Editing a nanobody against an Alcaligenaceae type VI secretion protein

The target, a type VI secretion protein from Alcaligenaceae or possibly one domain of it: MKQPVRISFVFLFAALAACTSAPSPQAADALQQVRDEYAASQFGAVARTVATSDALATAPTPMRVEALKLQAFSYCVIGYRQLCEDSFARILQLQPSFELAPNETGHPQWGPAFRSAKAAQVH

The starting nanobody, numbered sequentially along its chain: DVQLVESGGGVVQPGGSLRLSCVASGYGLSRLVLGWYRQAPGKEREKVAHIFFGDSIDYADSAKGRFTISRDESKNTVYLQMNSLRPEDTAAYYCRAAKLTARRGYWGQGTLVTVSS

The two are predicted to dock like this:
């Protein structure tokens, strides 16, 4: 009398915990607040919002770069040249190939600050 | 890096007061954004107050008129004076420091505040 061997299929549904790169709602909201503050020339507020948002600090790279760029512009406009350069240096750490847009590069305050940060960049 | 140590939490009756302290080391306070956050059981962490360079201060609506953030650079310490405490102020309170160039903040371990009869 032959006994049938039963093979138990363990369904290994690998939990595809998708590592989503989508920004959090908090990061999207914070970036929009930064844009609105910058458009309203509230440069101190821009700098504060970017510095205090952990959601922006952990956002996808394009969002972090935009926030840091607006922060750098704001620091330069309100006369904090070293903080402006430091914000550009942070961008270059995240994205070494970053360049200002053509309509941004000639600005008398942040143009020179960006060039200084670029020249100090370690390859 | 920045290290933060909170103290001053405890149990207090409604209407009471507490003063929280946060001692920073590894960095001077003038080069930091400093703040207090809180997290009540089952809730997300929320801002209470920030103090920025030039003593620019920003309060959450729930804190305005009752809480005061301040700093003493000679002691490398930031304070939260909490007056007229209510049961809904019960939370773990965290000190946070951030560098001025958009990096992850540094957090203290927290100090527990309980407001109950």
């Amino acid at each position: 009398m032959k006994q049938p061997v039963r093979i138990s299929f363990v369904f290994l549904f690998a939990a595809l915990a998708a590592c989503t790169s989508a920004p959090s709602p908090q990061a999207a909201d914070a970036l929009q607040q930064v844009r609105d503050e910058y458009a309203a020339s509230q440069f101190g507020a821009v700098a504060r919002t970017v510095a205090t948002s952990d959601a922006l600090a952990t956002a996808p790279t394009p969002m972090r770069v935009e926030a840091l760029k607006l922060q750098a512009f704001s620091y330069c406009v309100i006369g904090y040249r070293q903080l402006c350069e430091d914000s550009f240096a942070r961008i270059l750490q995240l994205q070494p190939s970053f360049e200002l847009a053509p309509n941004e590069t000639g600005h008398p305050q942040w143009g020179p600050a960006f060039r200084s940060a670029k020249a100090a960049q370690v390859h | 890096d920045v290290q933060l140590v909170e103290s001053g939490g405890g149990v207090v009756q409604p209407g009471g007061s507490l003063r929280l302290s946060c001692v920073a080391s590894g960095y001077g306070l003038s080069r930091l954004v400093l703040g207090w956050y809180r997290q009540a059981p089952g809730k997300e962490r929320e801002k209470v107050a920030h103090i920025f360079f030039g003593d620019s201060i920003d309060y959450a609506d729930s804190a305005k008129g009752r809480f005061t953030i301040s700093r003493d650079e000679s002691k490398n310490t930031v304070y939260l004076q909490m007056n007229s405490l209510r049961p809904e102020d019960t939370a773990a309170y965290y000190c946070r420091a951030a560098k001025l160039t958009a990096r992850r903040g540094y957090w203290g371990q927290g100090t527990l505040v309980t407001v109950s009869s």

Every structure here, and every verdict on whether binding rose, fell or held steady, was computed rather than measured.

The first step was Phe52Ile/Ser56Asp/Arg103Phe, and its predicted effect on binding was favorable. In the binder's CDR3, Arg103 had sat near the target's Arg90, positive against positive. Phe103 instead settled against target Val50, Leu56, Ala57, Arg64 and Leu68, a largely nonpolar patch well suited to a ring. In CDR2, Asp56 formed a salt bridge with target Arg48, which serine had only grazed, while Ile52 kept the old contacts with target Ala47 and Arg48. The credit could not be divided, and all three edits entered the running best.

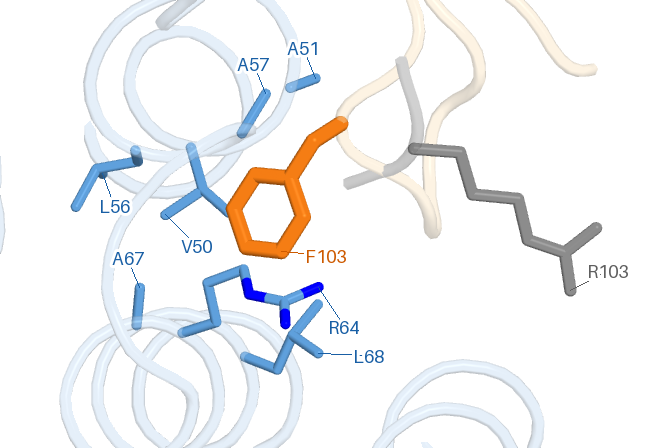
Arg103Phe near Val50, Leu56, Ala57, Arg64 and Leu68, with the old side chain gray, the new one orange and target residues blue. The close-ups each come from a single predicted structure, whose polar contacts are dashed; a bond that most other predictions lack is treated as absent in the text.

With Phe53Tyr engineered into CDR2, the target was predicted to find the binder a looser partner. Phe53 had rested against the target's Tyr75, Ile78 and Tyr80. An added hydroxyl may be awkward in such greasy surroundings, but the variant could not be placed reliably, so that is an inference. Phenylalanine stayed.

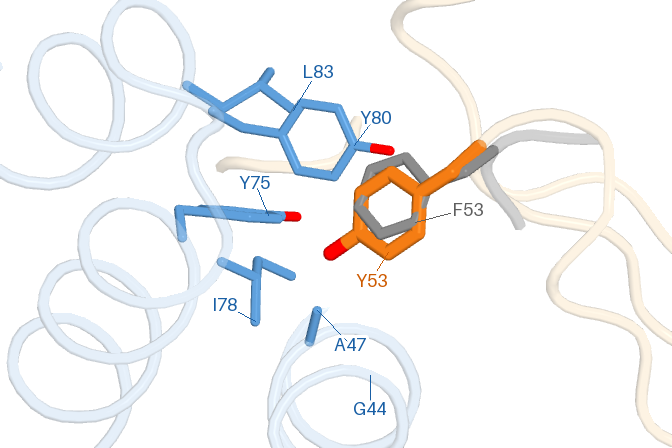
Phe53Tyr with target Tyr75, Ile78, Tyr80 and Leu83.

Val33Ile/Leu100Val appeared detrimental to predicted binding and was dropped. Val33 in CDR1 had touched target Thr52. Leu100 in CDR3 had lain against target Tyr75 and Leu83, its backbone hydrogen-bonded to target Gln71 and Tyr75. A shorter valine might not reach as well, but with two edits and no dependable model, the cause remained open.

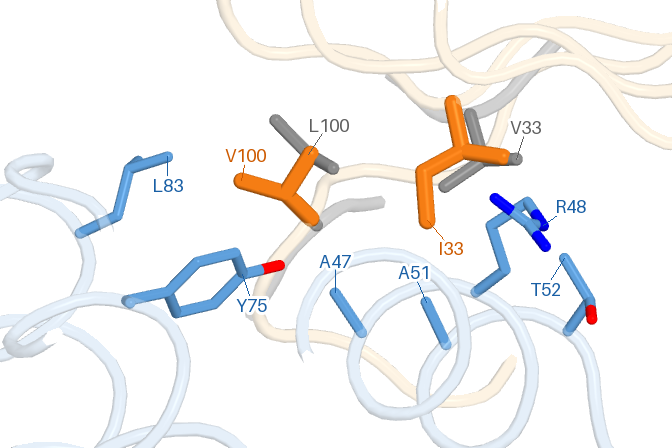
Val33Ile/Leu100Val with target Ala51, Thr52, Tyr75 and Leu83.

For Lys99Thr/Phe103Leu, both in CDR3, the computed effect was unfavorable, and neither edit was kept. Lys99 had only brushed target Ala51, whereas Phe103 covered the patch around target Val50 and Leu68. Losing the ring was a plausible cost, though the variant's position was too uncertain to show it and threonine may have contributed.

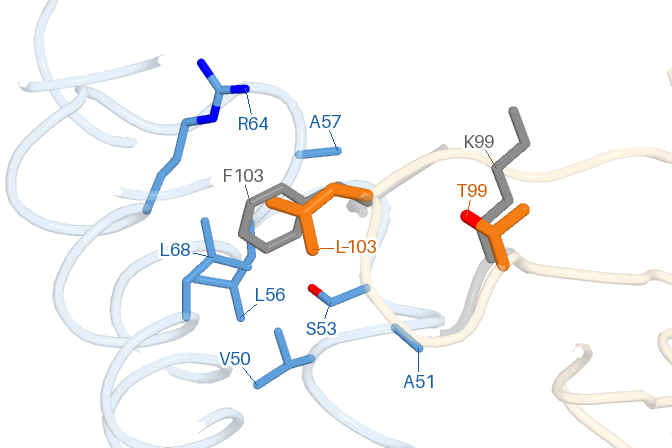
Lys99Thr/Phe103Leu with target Val50, Ala51, Leu56 and Leu68.

Given Phe103His, the target was expected to find the binder an essentially unchanged partner. Histidine held on to target Val50, Leu56 and Ala57 but no longer reached Arg64 or Leu68. A smaller, more polar ring apparently sufficed, which suggested that a flat shape counts here. The running best kept phenylalanine.

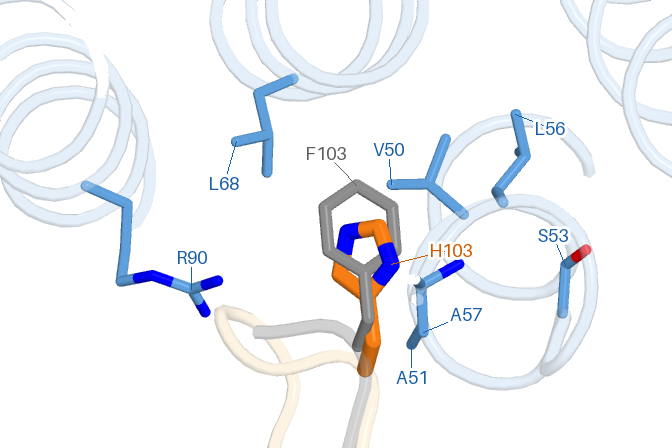
Phe103His with target Val50, Leu56, Ala57 and Leu68.

Lys99Gly appeared harmful to modelled binding and was discarded. Both residues made only glancing contact with target Ala51, so the contacts offered no explanation. Glycine permits many backbone shapes, and it may have loosened CDR3 right beside Leu100.

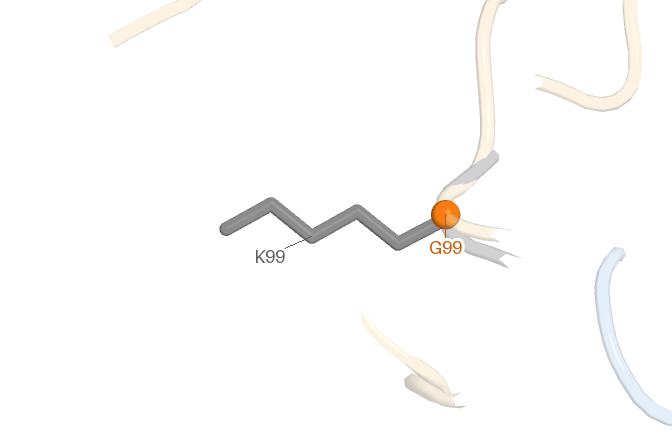
Lys99Gly, with no target residue close enough to be drawn.

Next came Gly105Ser, whose predicted effect was strongly favorable. In the running best, this CDR3 glycine had no consistent contact with the target, and serine merely skimmed target Ala51, too little to explain so large a gain. One possibility is that a small side chain steadied the loop in a useful shape. Ser105 was carried forward.

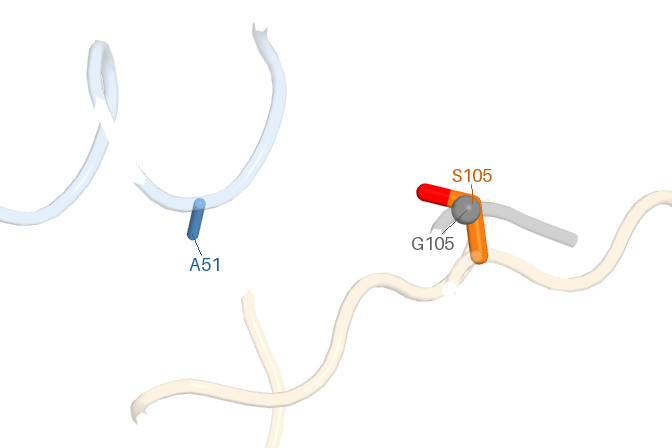
Gly105Ser with target Ala51.

With Ile52Glu/Ser105Met built in, the binder was predicted to be a much looser partner. Ile52 had leaned on target Arg48, but glutamate only grazed it and nearby Gly44, forming no salt bridge despite its charge. Met105 reached target Thr52 and Ala57. Meanwhile, the binder's Arg96 and Ala98 lost their packing against target Thr52 and Ala51, and Leu100 lost its hydrogen bond to target Tyr75. The bulky methionine may have displaced CDR3, though either edit could have been responsible. Both were dropped.

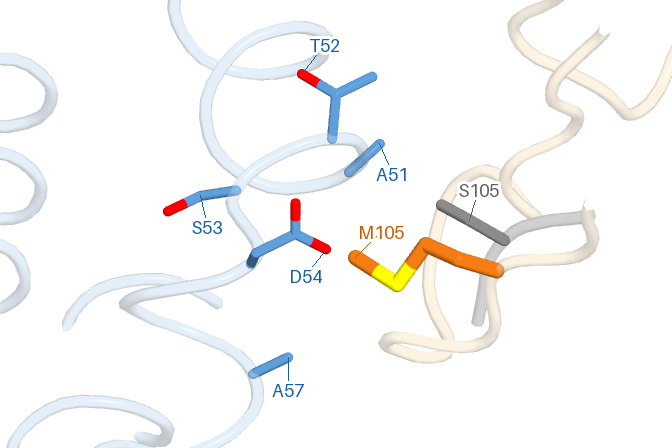
Ser105Met with target Ala51, Thr52, Asp54 and Ala57.

Ile57Thr/Lys99Ser appeared beneficial to predicted binding, and both edits joined the running best. In CDR2, Thr57 just reached target Arg48, where isoleucine had made no lasting contact. Ser99 brushed target Ala51 as lysine had. The clearer changes lay elsewhere: the binder's Arg31 gained a salt bridge with target Asp86, Leu100 packed against target Tyr75, and Ile52 replaced Asp56 against target Gly44. The benefit may therefore have come from a subtle reseating of the loops.

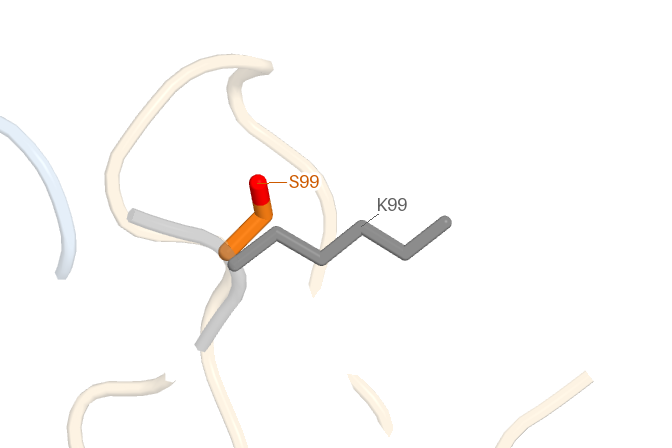
Lys99Ser, with no target residue near enough to be drawn.

The modelled effect of Arg96Leu/Leu100Tyr was strongly unfavorable, and the pair was set aside. Arg96 in CDR3 had made a salt bridge with target Asp54, lain against target Thr52 and hydrogen-bonded to its backbone. A leucine side chain can supply neither polar interaction. Tyrosine also brought more bulk to where Leu100 had fitted against target Tyr75 and Leu83. No trustworthy binding geometry emerged to distinguish these possible costs.

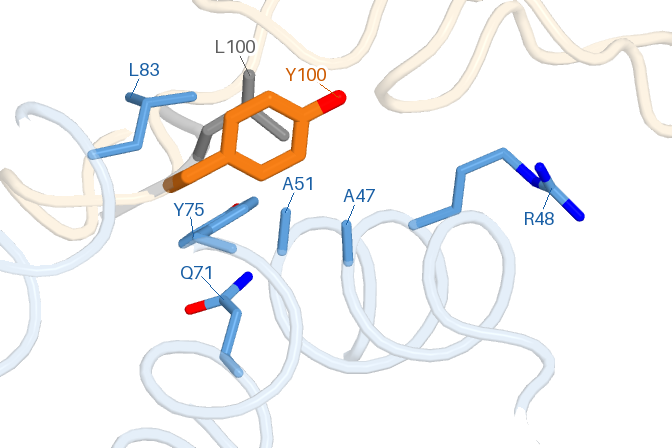
Leu100Tyr, laid onto the earlier design's pose, with target Gln71, Tyr75 and Leu83.

Carrying Phe53Leu/Asp56Asn/Thr57Pro in CDR2, the binder was expected to be a far looser partner. Phe53 had by now spanned target Tyr75, Ile78, Tyr80 and Leu83, and leucine retained only Tyr80. Neutral Asn56 lost the salt bridge to target Arg48, and Pro57 lost threonine's light touch on the same residue. Nonpolar coverage and charge pairing disappeared together, so neither could be singled out. None of the edits was kept.

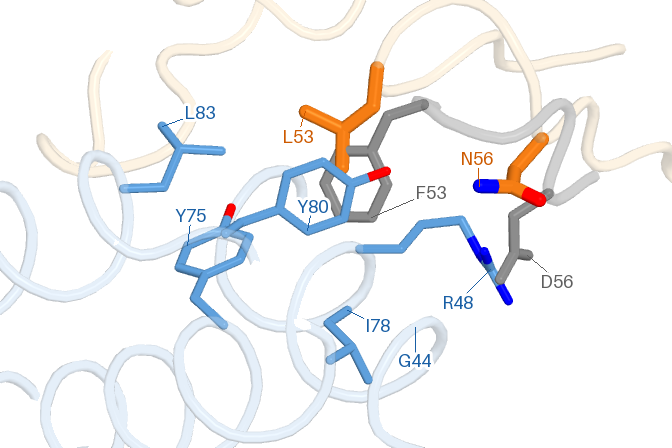
Phe53Leu/Asp56Asn with target Arg48, Tyr75, Ile78, Tyr80 and Leu83.

Leu32Phe in CDR1 appeared inconsequential for predicted binding. Neither side chain engaged the target consistently. Elsewhere, small gains and losses may have cancelled out, as when the binder's Ile52 traded target Gly44 for Ala47. The running best retained leucine.

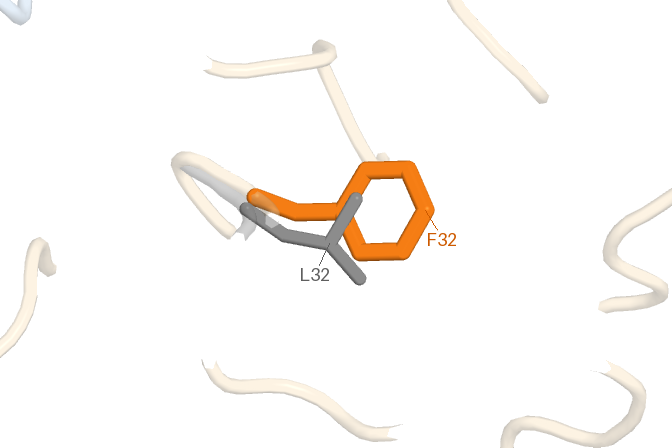
Leu32Phe, with no target residue close enough to be drawn.

For Asp56Ser/Ala98Gln, the computed effect was heavily unfavorable, and both edits were discarded. Ser56 offered target Arg48 a hydrogen bond in place of the salt bridge. In CDR3, Ala98 had lightly touched target Ala51 and Thr52. Glutamine pressed against Thr52 and hydrogen-bonded to its backbone, while the binder's Arg96 lost those very interactions. The new contacts seem to have come at a neighbor's expense, although the weaker pairing at position 56 could also have mattered.

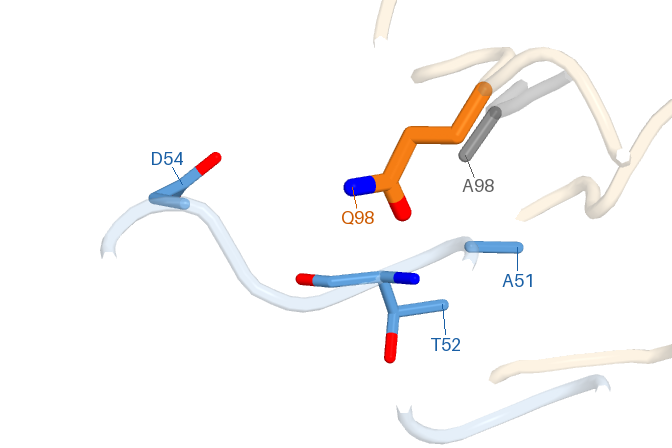
Ala98Gln with target Ala51, Thr52 and Asp54.

With Gly28Pro/Ser99Asp introduced, the target was predicted to find the binder a tighter partner, and both edits were carried forward. The contacts did not explain why. Position 28 in CDR1 still had no steady contact, and position 99 still only skimmed target Ala51. Proline may have stiffened CDR1, or aspartate may have suited a target surface bearing several arginines, but neither idea was tested alone.

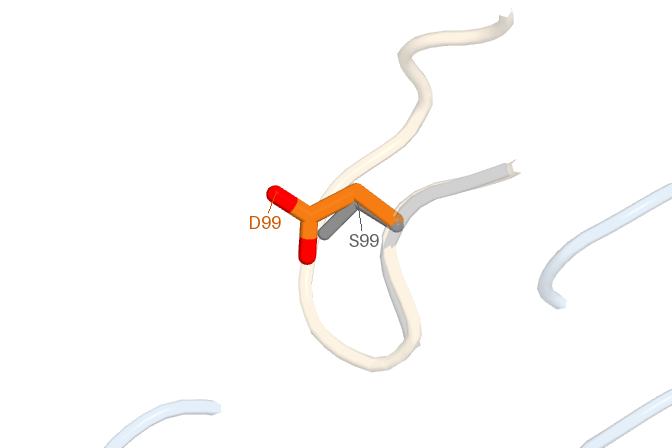
Ser99Asp, with no target residue near enough to be drawn.

Phe53Arg/Arg96Ile appeared highly detrimental to modelled binding and was dropped. It put a charge where the binder had met the nonpolar surface of target Tyr75, Ile78, Tyr80 and Leu83, and removed the charge that had paired with target Asp54. Both look like chemical mismatches, though the prediction gave no credible arrangement to inspect.

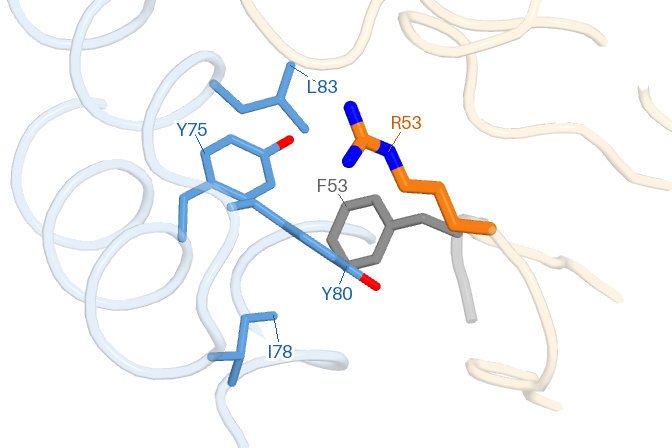
Phe53Arg with target Tyr75, Ile78, Tyr80 and Leu83.

The predicted effect of Phe53Tyr/Ala102Ser was strongly unfavorable, so the running best stood. Tyr53 kept phenylalanine's contacts with target Tyr75, Ile78, Tyr80 and Leu83, and Ser102 in CDR3 grazed target Arg90 as alanine had. The contacts thus left the loss unexplained. Since tyrosine had also fared worse on its own, its hydroxyl was a reasonable suspect, perhaps because it is costly to shield from water.

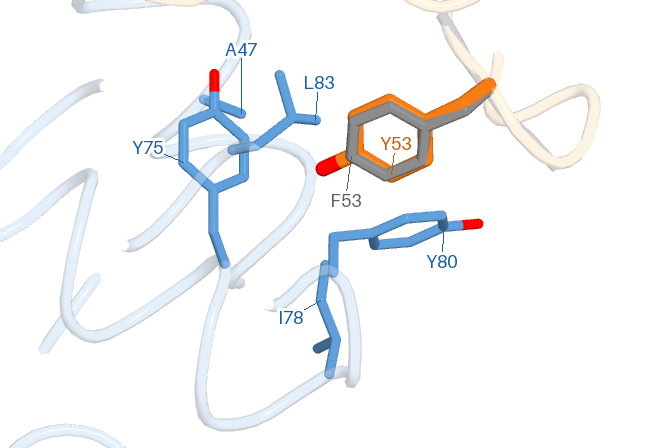
Phe53Tyr with target Ala47, Tyr75, Ile78, Tyr80 and Leu83.

Engineered with Gly54Tyr/Arg96Tyr, the binder was expected to be a looser partner, and neither edit was retained. Gly54 in CDR2 had just touched target Tyr80, and the much larger tyrosine found no stable contact. Tyr96 still lay against target Thr52 but lacked both the hydrogen bond to its backbone and the salt bridge to target Asp54. This suggested that packing alone could not replace arginine, though position 54 may have shared the blame.

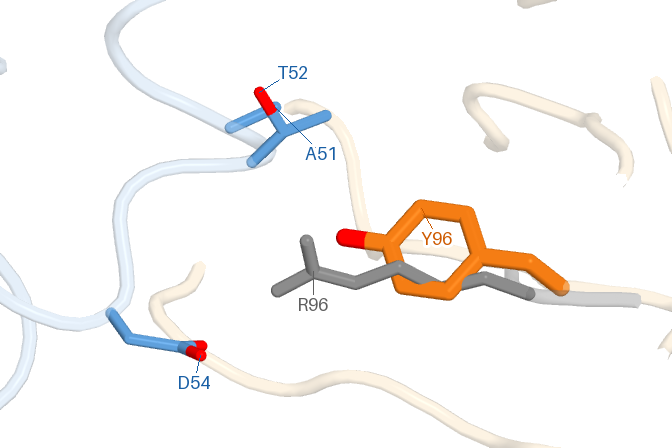
Arg96Tyr with target Ala51, Thr52 and Asp54.

Leu100Thr/Phe103Leu appeared very damaging to predicted binding and was discarded. Thr100 touched target Ala51 and Tyr75 and hydrogen-bonded to the latter, but target Leu83 and the backbone bond to Gln71 were lost. Leu103 kept target Arg64 and Leu68 while giving up Val50, Leu56 and Ala57, the very residues histidine had held. That part of the patch may matter most, although the edit at position 100 clouded the comparison.

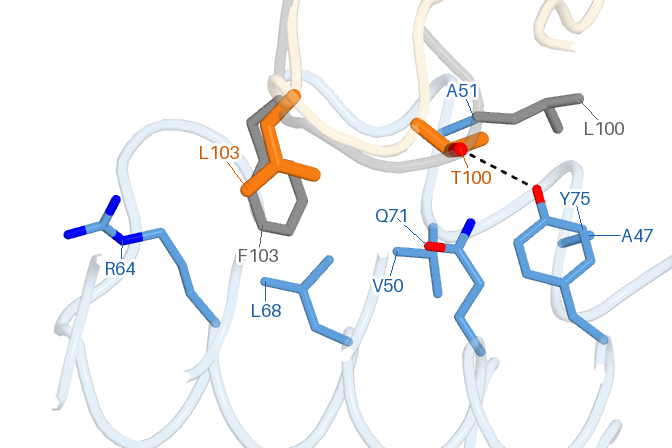
Leu100Thr/Phe103Leu with target Val50, Ala51, Arg64, Leu68, Gln71 and Tyr75.

The best design overall carried Gly28Pro/Phe52Ile/Ser56Asp/Ile57Thr/Lys99Asp/Arg103Phe/Gly105Ser. It was predicted to bind far better than the starting nanobody, and its interface was modelled with confidence.

Its sequence: DVQLVESGGGVVQPGGSLRLSCVASGYPLSRLVLGWYRQAPGKEREKVAHIIFGDDTDYADSAKGRFTISRDESKNTVYLQMNSLRPEDTAAYYCRAADLTAFRSYWGQGTLVTVSS

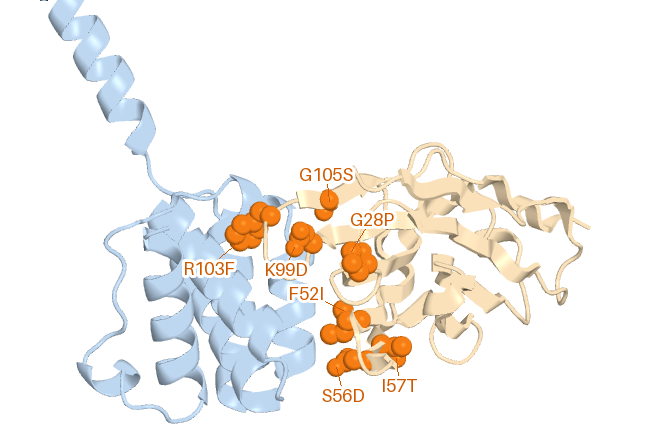
The whole final complex, with the target pale blue, the binder pale orange and the side chains that differ from the start shown as orange spheres.

On this mostly helical target surface, the predictions favor a binder that covers nonpolar patches and pairs the charges around them. They favor phenylalanine at binder position 53 against target Tyr75, Ile78, Tyr80 and Leu83, and leucine at 100 against target Tyr75 and Leu83, with its backbone bonded to Gln71 and Tyr75. At 103 they favor a flat ring over target Val50, Leu56 and Ala57, with histidine doing about as well as phenylalanine. The binder's Arg96, Asp56 and Arg31 supply salt bridges to target Asp54, Arg48 and Asp86, respectively. Around these, Val33 and His50 rest on target Thr52, Ile52 and Asp58 on target Arg48, and Thr101 on target Leu83 and Asp86.

The predictions also favor small residues near target Ala51, namely alanine at binder position 98, serine or aspartate at 99 and especially serine at 105. They argue against glycine at 99 or 105 and tyrosine at 53. With less certainty, because these edits came in combinations, they also discourage removing the charge at 56 or 96, replacing Leu100, putting leucine or arginine at 53 or 103, and adding long side chains at 98 or 105 that compete with Arg96 for target Thr52.